# Redesigning a nanobody against a Streptomyces homeobox domain-containing protein

The target is a homeobox domain-containing protein from Streptomyces; the sequence shown may be one domain of it.

Target sequence: MRCDLCGTFSTPGSQIHALVADSSAVYGQDPLLDGRRILTACSPQHLAELQHHYRQRPFVDVELWAGKVALALQRHPGGLSTRQLAQKTGLTVSQVEHAVIWRHENHPAPPPIEPAD

Starting nanobody, numbered sequentially along the chain: QVQLVESGGGLVQAGGSLRLSCAASGSIRGILPVGWYRQAPGKQRELVATIIGVDEIEYADSVKGRFTISRDNAKNTVYLQMNSLKPEDTAVYYCRHLIYEGGQPRDYWGQGTQVTVSS

Structure prediction before any mutation:
């Protein structure tokens, strides 16, 4: 595995991991991971620096809602009603409505922090 | 492979206290979610408490102020201190670790420990 900050490869068991808030990240298989990104670092110092960089990014609630809506629609190509979307995502109907507007306005997310290749 | 060993369950009178422990075998590095879930007969498994990050802990509303989750990284052990226990806390309590393995997050669950609170 490569360190997300410096790109150094390490042996198994020498990598460390943590979560950081990221409203652009939707995992879909575990609600605890929605709105969070898993970081991989070769050292506690690099992990702390990665956490510092992501913490400077604003957390945008509607961006997360839009990601959840997008994933639900991807899994149901025939479409879903607003009420069905709310049920599948755990969002309120109002949150779904805001998420749909957000998606139509095409708000690209900042890219993940990665080492240069 | 990671194995989770839960302990500390048992029978206790209402108002009493119990401390659950979950020891993980193998090397677990970093701060990934670890927590406690419970399942009463005929109910779905529910979140009790989870450590999500260094400064982020989440509790179910029904246990706030009574239960405290903590972690000893040196021992790879997670604790749940349960105070002011009520009969509605009766359930099987499960330890859950999220472990980043093979480039993906993987769930590991303990086998559960019974907590029974008598009135």
């Amino acid at each position: 595995m490569r360190c997300d900050l410096c790109g150094t490869f390490s042996t198994p068991g020498s990598q460390i991991h943590a979560l950081v808030a990221d409203s652009s990240a939707v995992y879909g298989q575990d609600p605890l991971l929605d709105g969070r990104r898993i970081l991989t670092a070769c050292s506690p110092q690099h992990l702390a620096e990665l956490q510092h960089h992501y913490r400077q990014r604003p957390f945008v609630d509607v961006e997360l809602w839009a990601g959840k809506v997008a994933l639900a629609l991807q899994r149901h190509p025939g479409g879903l009603s607003t009420r069905q979307l709310a049920q599948k995502t755990g969002l309120t109907v109002s949150q779904v409505e805001h998420a749909v507007i957000w998606r139509h306005e095409n708000h690209p997310a900042p890219p993940p922090i990665e080492p240069a290749d | 492979q990671v194995q989770l060993v839960e302990s500390g369950g048992g029978l206790v009178q209402a108002g009493g206290s119990l401390r659950l422990s979950c020891a993980a075998s193998g090397s677990i590095r970093g701060i990934l979610p670890v927590g406690w879930y419970r399942q009463a007969p005929g109910k779905q498994r529910e979140l009790v408490a989870t450590i999500i990050g260094v400064d982020e802990i989440e509790y179910a509303d029904s246990v706030k102020g009574r239960f405290t989750i903590s972690r000893d990284n040196a021992k790879n052990t997670v604790y749940l201190q349960m105070n002011s226990l009520k009969p509605e806390d009766t359930a099987v309590y499960y330890c859950r670790h999220l472990i980043y393995e093979g480039g993906q997050p993987r769930d590991y669950w303990g086998q559960g420990t019974q907590v029974t609170v008598s009135s």

Every structure and every binding outcome described here is computed; none has been measured.

## Step 1: isoleucine 31 to valine, glutamate 101 to arginine, proline 105 to phenylalanine

The first step changes one residue in CDR1 and two in CDR3 of the binder. Ile31 pairs backbone to backbone with the target's His17. Glu101 has no steady contact with the target, and Pro105 sits against target residues Tyr27, Leu33 and Ile38.

Predicted binding to the target under these three changes is plainly improved, so all three are carried forward. Val31 keeps the backbone hydrogen bond, Arg101 still has no steady contact, and Phe105 covers the same three residues as the proline did. Nearby, the binder's Leu32 gives up Ala18 and Leu19 but stays on His17. The contact list alone doesn't account for the gain. One plausible source is the larger, aromatic surface of Phe105 on a greasy patch, though the changes can't be separated.

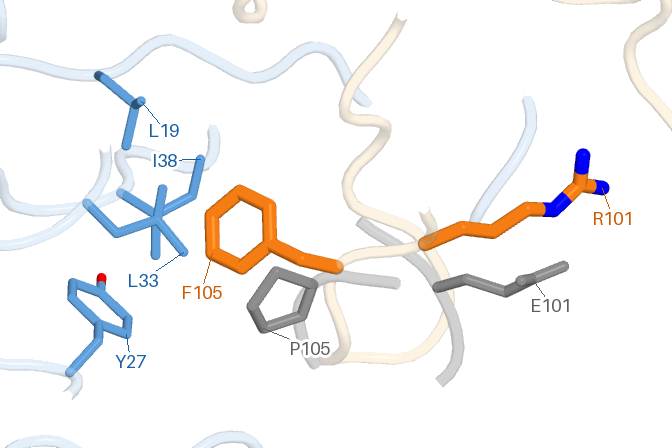
Close-up of proline 105 to phenylalanine and glutamate 101 to arginine, with the old side chains in gray, the new ones in orange and target residues Leu19, Tyr27, Leu33 and Ile38 in blue. Only one of the repeated predictions is pictured each time, with dashes for its possible hydrogen bonds; the text counts only contacts that most of the models share.

## Step 2: leucine 32 to aspartate, leucine 98 to valine, glycine 103 to leucine

Leu32 in CDR1 packs against the target's His17, and Leu98 in CDR3 packs against its Leu33. Gly103, also in CDR3, only grazes Met1.

Leucine 32 to aspartate, leucine 98 to valine and glycine 103 to leucine: modelled binding deteriorates severely versus the running best, and the changes are dropped. The model no longer settles on a reliable complex, so there are no new contacts to interpret. The aspartate is a likely contributor, since it puts a negative charge where a greasy side chain had been.

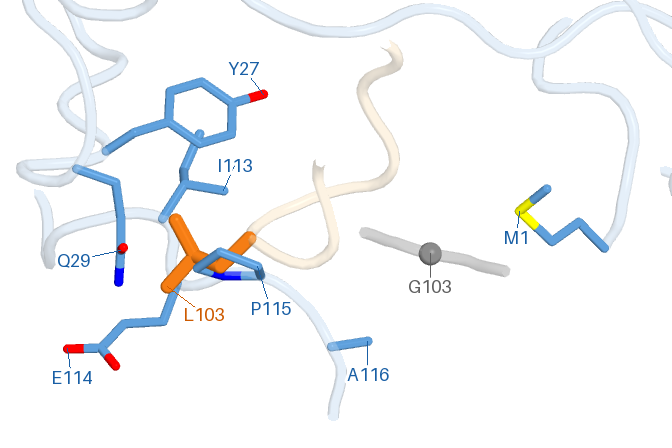
Close-up of glycine 103 to leucine, laid onto the earlier design's pose, with target residues Met1, Tyr27, Gln29, Ile113, Glu114, Pro115 and Ala116.

## Step 3: leucine 32 to valine, isoleucine 52 to glutamine

Leu32 is changed again, this time to a smaller greasy residue, and still starts out against His17. Ile52 in CDR2 lies on the target's Leu32 and Arg36.

The predicted binding call for this pair against the target is a loss, and a large one. The running best stands. Once more the complex can't be placed with confidence. Glutamine swaps a greasy side chain for a polar one beside the target's Leu32, which probably suits that surface less well, but the valine may share the blame.

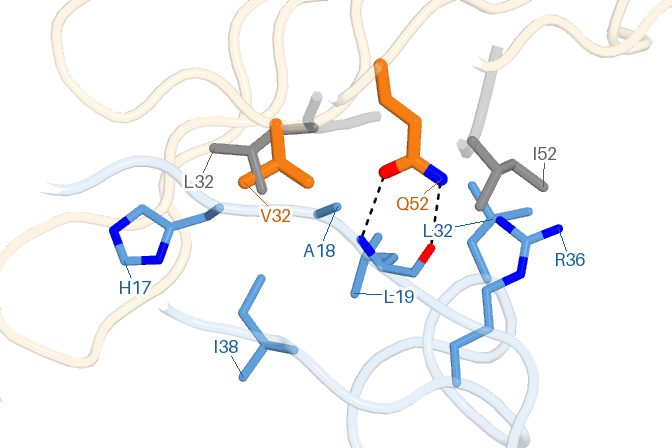
Close-up of leucine 32 to valine and isoleucine 52 to glutamine, with target residues His17, Ala18, Leu19, Leu32, Arg36 and Ile38.

## Step 4: glutamate 56 to proline, tyrosine 100 to phenylalanine

Glu56 in CDR2 forms a salt bridge with the target's Arg36. Tyr100 in CDR3 packs on Met1, His17 and Ile38. The second change removes only the tyrosine's hydroxyl group.

Glutamate 56 to proline with tyrosine 100 to phenylalanine vs. the running best: far weaker, according to the prediction. Neither change is kept, and the modelled binding mode is too uncertain to read. Proline has no charge to offer Arg36, so the lost salt bridge is a reasonable suspect. What the missing hydroxyl costs can't be told from this pair.

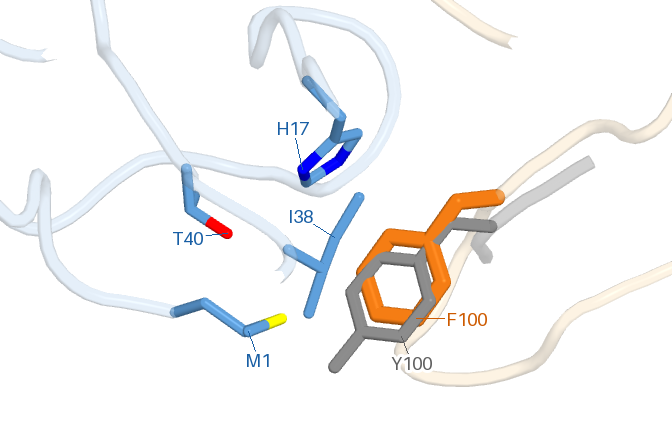
Close-up of tyrosine 100 to phenylalanine, with target residues Met1, His17, Ile38 and Thr40.

## Step 5: glycine 30 to asparagine, arginine 101 to glutamate, phenylalanine 105 to proline

Two of these changes restore starting residues, at positions 101 and 105, while Val31 stays. The third is new: Gly30 in CDR1 makes only slight contact with the target's Ile16 and His17. Arg101 has no steady contact, and Phe105 lies on Tyr27, Leu33 and Ile38.

As a result of the three changes, predicted affinity decreases by a wide margin, and the running best keeps Gly30, Arg101 and Phe105. No dependable pose emerges. Losing the aromatic surface at 105 may contribute, but asparagine 30 arrives at the same time, so this isn't a clean test of the reversal.

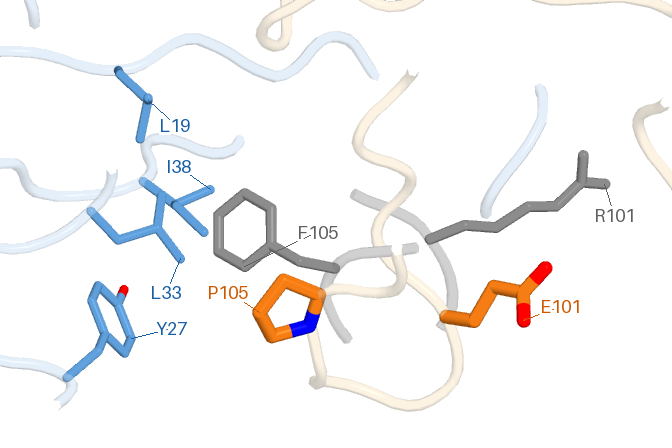
Close-up of phenylalanine 105 to proline and arginine 101 to glutamate, with target residues Leu19, Tyr27, Leu33 and Ile38.

## Step 6: proline 33 to isoleucine, leucine 98 to phenylalanine

Pro33 in CDR1 packs on the target's Leu19, and Leu98 in CDR3 packs on its Leu33. Both changes bring in bulkier greasy side chains.

Binding to the target under proline 33 to isoleucine and leucine 98 to phenylalanine is predicted to be greatly improved, and both become part of the running best. Ile33 now packs on the target's Leu32 and Leu33, while Phe98 reaches Asp30 as well as Leu33. The binder's Leu32 trades His17 for Leu19 and Ile38, and Phe105 adds Gln29. Val31 loses its backbone hydrogen bond to His17, evidently a tolerable price in the model. The likely reason for the gain is fuller greasy packing around the target's leucines, with credit shared between the two changes.

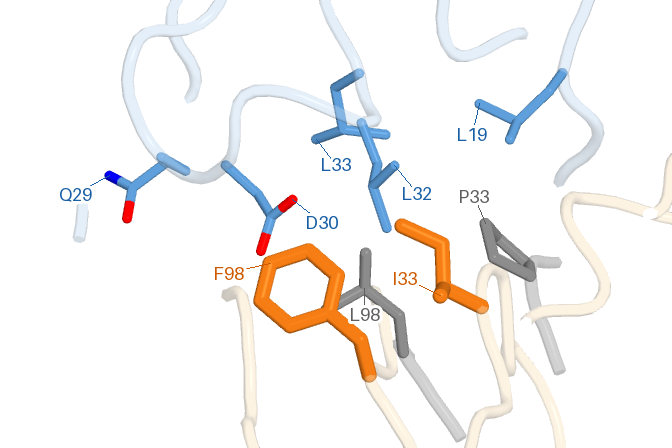
Close-up of leucine 98 to phenylalanine and proline 33 to isoleucine, with target residues Leu19, Gln29, Asp30, Leu32 and Leu33.

## Step 7: arginine 29 to proline, leucine 32 to phenylalanine, tyrosine 100 to valine

Arg29 in CDR1 packs on the target's Gly13. Leu32 now sits on Leu19 and Ile38, and Tyr100 covers Met1, His17 and Ile38.

Arginine 29 to proline, leucine 32 to phenylalanine and tyrosine 100 to valine: computed binding deteriorates heavily versus the running best, which is left unchanged. The model gives no trustworthy arrangement for the variant. Valine is smaller than tyrosine and has no aromatic ring, so it probably covers less of the Met1, His17 and Ile38 surface. The other two changes could matter as much.

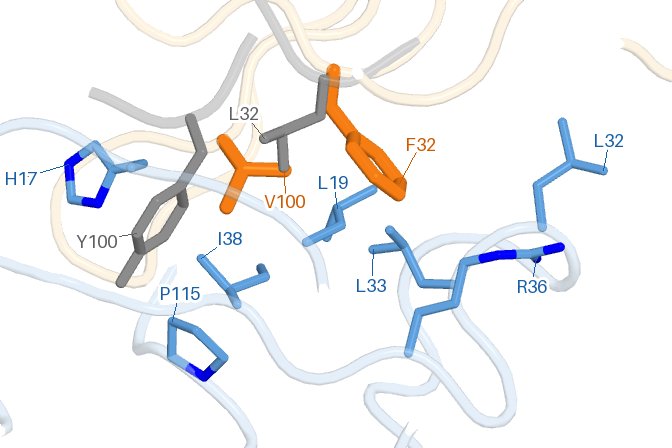
Close-up of leucine 32 to phenylalanine and tyrosine 100 to valine, laid onto the earlier design's pose, with target residues His17, Leu19, Leu32, Leu33, Arg36, Ile38 and Pro115.

## Step 8: isoleucine 33 to alanine, tyrosine 100 to phenylalanine

Ile33 packs on the target's Leu32 and Leu33. Tyr100 is in its usual place on Met1, His17 and Ile38, and again loses only its hydroxyl.

The predicted binding call for isoleucine 33 to alanine with tyrosine 100 to phenylalanine is a heavy loss, so neither is adopted. This time the contacts can be read. Ala33 has only a marginal touch on Leu32, whereas Phe100 keeps all three of its neighbors and adds Pro115. That points toward the small alanine leaving the leucines poorly covered, although a cost from the missing hydroxyl can't be excluded.

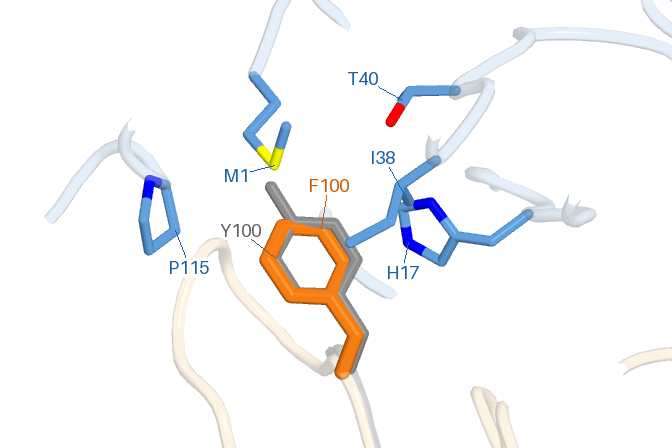
Close-up of tyrosine 100 to phenylalanine, with target residues Met1, His17, Ile38, Thr40 and Pro115.

## Step 9: threonine 50 to isoleucine, arginine 96 to serine, glycine 103 to lysine

Thr50 in CDR2 packs on the target's Leu32. Arg96 in CDR3 forms a salt bridge with Asp30, and Gly103 makes light contact with Met1, Pro115 and Ala116.

The three changes together vs. the running best: much weaker, by prediction. They are set aside, with no reliable pose to examine. Serine is uncharged and can't replace arginine's salt bridge to Asp30, which is the simplest partial explanation.

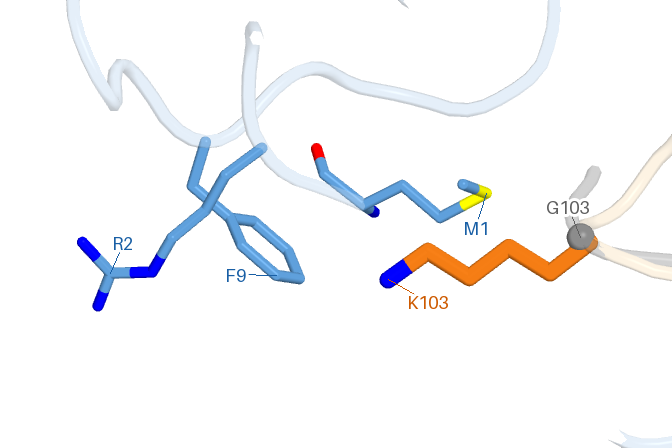
Close-up of glycine 103 to lysine, laid onto the earlier design's pose, with target residues Met1, Arg2 and Phe9.

## Step 10: glutamate 58 to glutamine, phenylalanine 98 to leucine

Glu58 in CDR2 forms a salt bridge with the target's Arg36, as Glu56 does. Phe98 packs on Asp30 and Leu33, and this change returns position 98 to its starting leucine.

As a result of glutamate 58 to glutamine and phenylalanine 98 to leucine, predicted affinity plainly increases, and both changes are carried forward. The contacts themselves thin out: Gln58 only brushes Leu32 and Arg36, and Leu98 keeps Asp30 but not Leu33. The gain is therefore not explained by what the model shows. At most, Glu56 still supplies a negative charge for Arg36, which may make a second one dispensable.

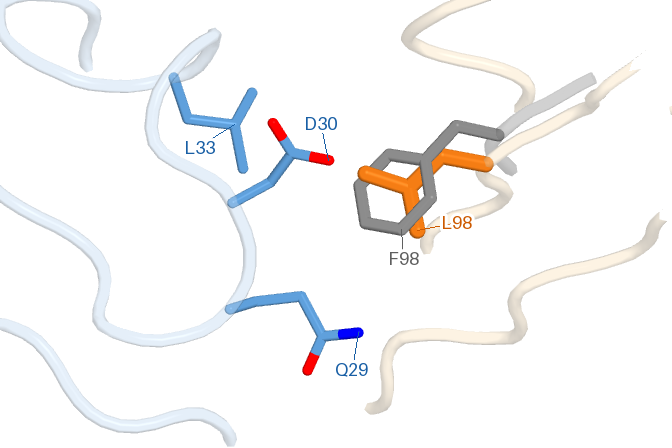
Close-up of phenylalanine 98 to leucine, with target residues Gln29, Asp30 and Leu33.

## Step 11: glycine 53 to glutamate, arginine 101 to lysine

Gly53 in CDR2 lightly touches the target's Leu19, and Arg101 in CDR3 has a similarly slight contact with Pro12.

Binding to the target under glycine 53 to glutamate and arginine 101 to lysine is predicted to be impaired, plainly though not drastically, and the running best stays put. Glu53 actually gains contacts, packing on Ala18 and Leu19 while its side chain hydrogen-bonds to the backbone of Leu19. Lys101 loses its slight touch, and Phe105 comes away from Pro115. A charged glutamate against greasy neighbors may cost more than its new contacts return.

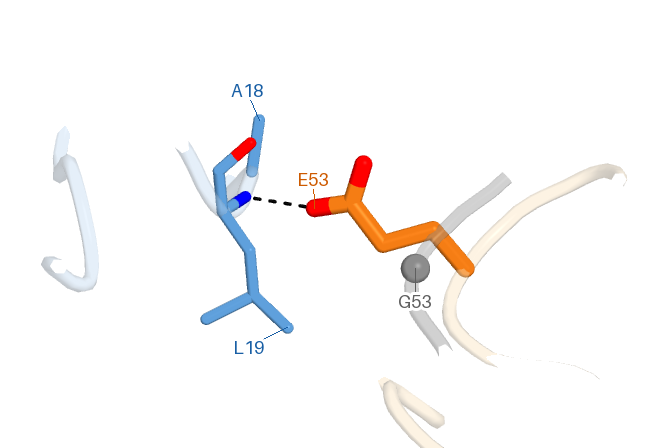
Close-up of glycine 53 to glutamate, with target residues Ala18 and Leu19.

## Step 12: threonine 50 to tyrosine, tyrosine 100 to valine, phenylalanine 105 to serine

Thr50 rests on the target's Leu32 and Tyr100 on Met1, His17 and Ile38. Phe105 now has a broad footprint across Tyr27, Gln29, Leu33, Ile38 and Pro115.

Threonine 50 to tyrosine, tyrosine 100 to valine and phenylalanine 105 to serine: predicted binding deteriorates drastically versus the running best, and none is retained. The complex is not confidently modelled. Serine is small and polar, so it likely gives up most of what the phenylalanine covered, with the loss of Tyr100 a second candidate.

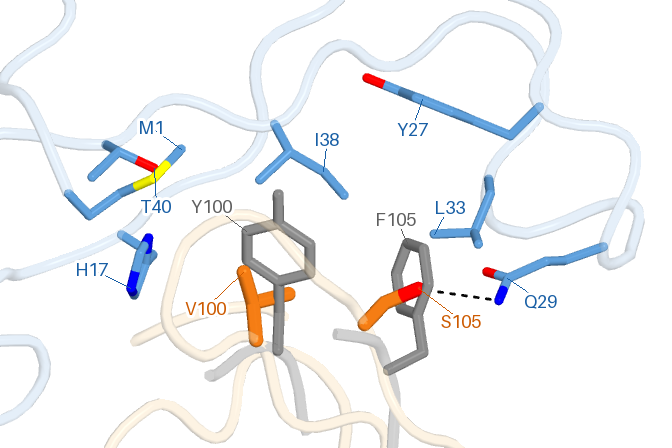
Close-up of tyrosine 100 to valine and phenylalanine 105 to serine, with target residues Met1, His17, Tyr27, Gln29, Leu33, Ile38 and Thr40.

## Step 13: isoleucine 33 to threonine, leucine 98 to tyrosine

Ile33 packs on the target's Leu32 and Leu33, and Leu98 packs on Asp30.

The predicted binding call for isoleucine 33 to threonine with leucine 98 to tyrosine is a plain loss, and the running best keeps its Ile33 and Leu98. Thr33 barely meets Leu33, while Tyr98 spans Asp30 and Leu33. The binder's Leu32 picks up Leu33, but Phe105 loses Tyr27 and Pro115. Threonine is smaller and more polar than isoleucine, which probably weakens the packing on the target's leucines.

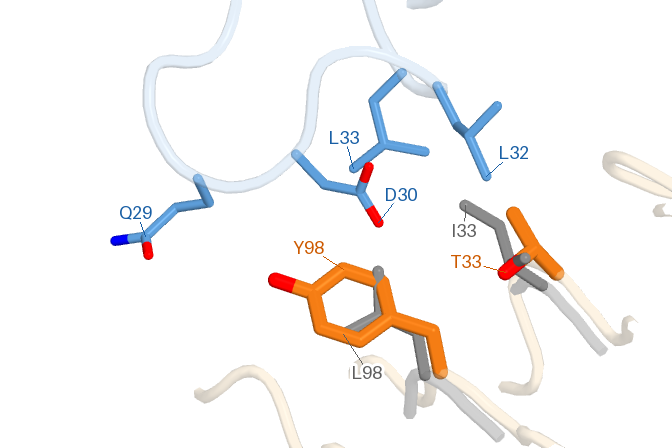
Close-up of leucine 98 to tyrosine and isoleucine 33 to threonine, with target residues Gln29, Asp30, Leu32 and Leu33.

## Step 14: leucine 32 to arginine, leucine 98 to threonine, tyrosine 100 to tryptophan

Leu32 packs on the target's Leu19 and Ile38, Leu98 on Asp30, and Tyr100 on Met1, His17 and Ile38. Tryptophan keeps an aromatic ring system at position 100 but is larger.

The three changes vs. the running best: far weaker in the prediction, so all are discarded. There is no pose firm enough to interpret. Arginine brings a charge to a spot facing Leu19 and Ile38, a probable mismatch, but the step doesn't show whether tryptophan would be accepted by itself.

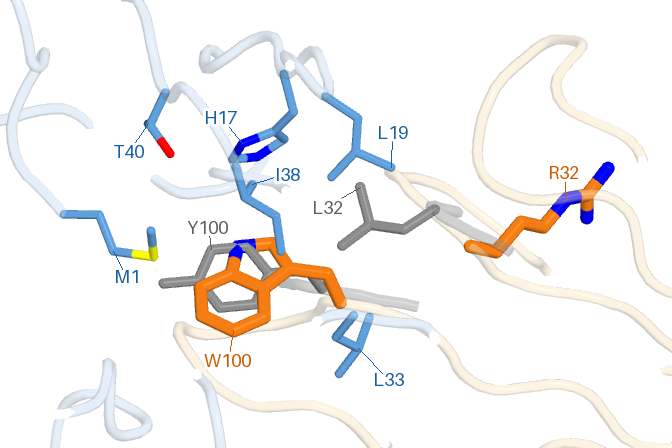
Close-up of tyrosine 100 to tryptophan and leucine 32 to arginine, with target residues Met1, His17, Leu19, Leu33, Ile38 and Thr40.

## Step 15: arginine 29 to glutamate, leucine 32 to proline, glutamine 104 to glutamate

Arg29 packs on the target's Gly13 and Leu32 on Leu19 and Ile38. Gln104 in CDR3 has a fleeting contact with Pro115.

As a result of these changes, predicted affinity plainly decreases, and the running best is retained. Glu29 has only weak contact with Pro12 and Gly13, Pro32 holds Leu19 but loses Ile38, and Glu104 has no steady contact. Ile33 gains Asp30, while Phe105 loses Pro115. Proline's smaller side chain probably covers less of the greasy surface than leucine's, though the two added negative charges may also count.

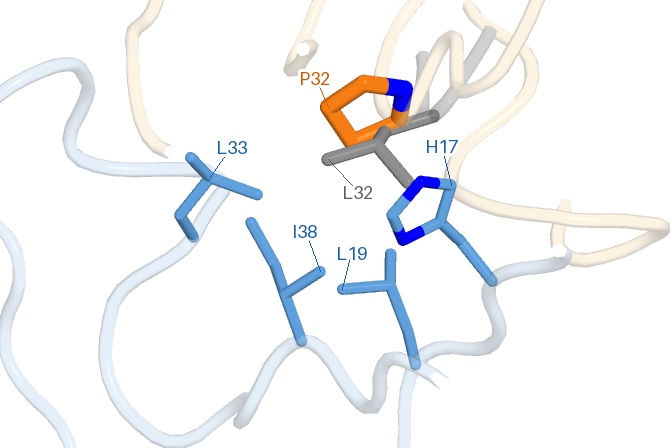
Close-up of leucine 32 to proline, with target residues His17, Leu19, Leu33 and Ile38.

## Step 16: isoleucine 33 to histidine, isoleucine 52 to aspartate, aspartate 107 to threonine

Ile33 packs on the target's Leu32 and Leu33, and Ile52 on Leu32 and Arg36. Asp107 in CDR3 has no steady contact in the running best.

Binding to the target under these three changes is predicted to be severely impaired, and they are not carried forward. The model offers no convincing complex. Histidine and aspartate both put polar groups where greasy side chains met Leu32, which is likely unfavorable even with Arg36 close to position 52.

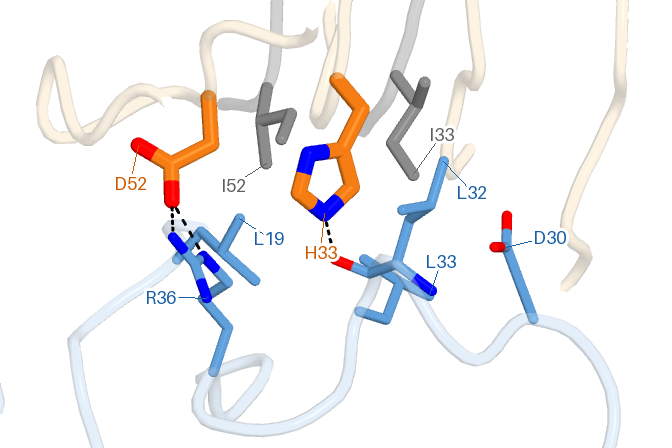
Close-up of isoleucine 33 to histidine and isoleucine 52 to aspartate, with target residues Leu19, Asp30, Leu32, Leu33 and Arg36.

## The overall best design

The best design is the one reached at step 10, predicted to bind far better than the start. It differs by five changes: isoleucine 31 to valine, proline 33 to isoleucine, glutamate 58 to glutamine, glutamate 101 to arginine and proline 105 to phenylalanine. Position 98 is back to leucine.

Final nanobody sequence: QVQLVESGGGLVQAGGSLRLSCAASGSIRGVLIVGWYRQAPGKQRELVATIIGVDEIQYADSVKGRFTISRDNAKNTVYLQMNSLKPEDTAVYYCRHLIYRGGQFRDYWGQGTQVTVSS

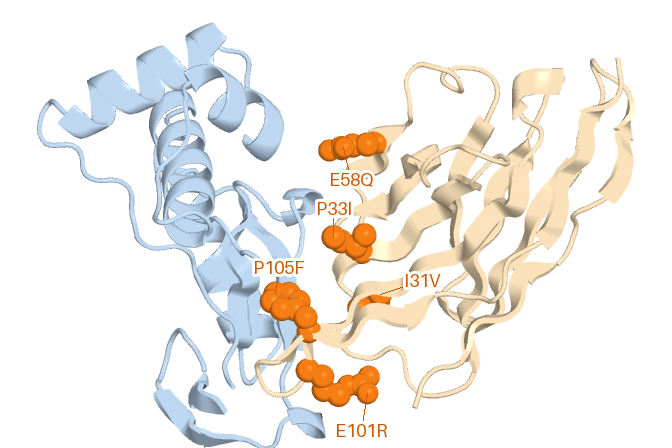
The whole final complex, with the target in pale blue, the binder in pale orange and the side chains that differ from the start as orange spheres.

## What this target wants from a binder

The predictions favor a greasy core flanked by charge pairs. Because every step combines changes, these lessons are tendencies rather than isolated effects.

In CDR1, position 33 seems to want a bulky greasy side chain against the target's Leu32 and Leu33. Isoleucine arrives in a strongly improving step, and alanine, threonine and histidine all appear in losing ones. Leucine suits position 32, facing Leu19 and Ile38; aspartate, valine, phenylalanine, arginine and proline all come with losses. In CDR2, Ile52 covers Leu32 and Arg36, and both polar replacements accompany large losses. Thr50 also packs on Leu32, and neither isoleucine nor tyrosine appears in a successful step there.

In CDR3, position 105 favors a broad aromatic residue: Phe105 spans Tyr27, Gln29, Leu33, Ile38 and Pro115, and proline and serine fare badly in its place. Tyrosine is the safest choice at 100, over Met1, His17 and Ile38, since phenylalanine, valine and tryptophan all occur in much weaker variants. Position 98 is less clear, because phenylalanine and leucine each appear in an improving step.

For charge, the predictions favor keeping Glu56 opposite Arg36 and Arg96 opposite Asp30, though each was replaced only once, alongside other changes. Glu58 looks dispensable. Arg29, on Gly13, is best left alone, as is Gly103, whose backbone hydrogen-bonds with the backbone of Ala116 in the final model.

What to avoid, then, is charged or polar side chains facing the target's leucines, small residues where Ile33 and Phe105 sit, and the assumption that more contacts mean tighter binding: glutamate at 53 gains several in a step that is still predicted to be weaker.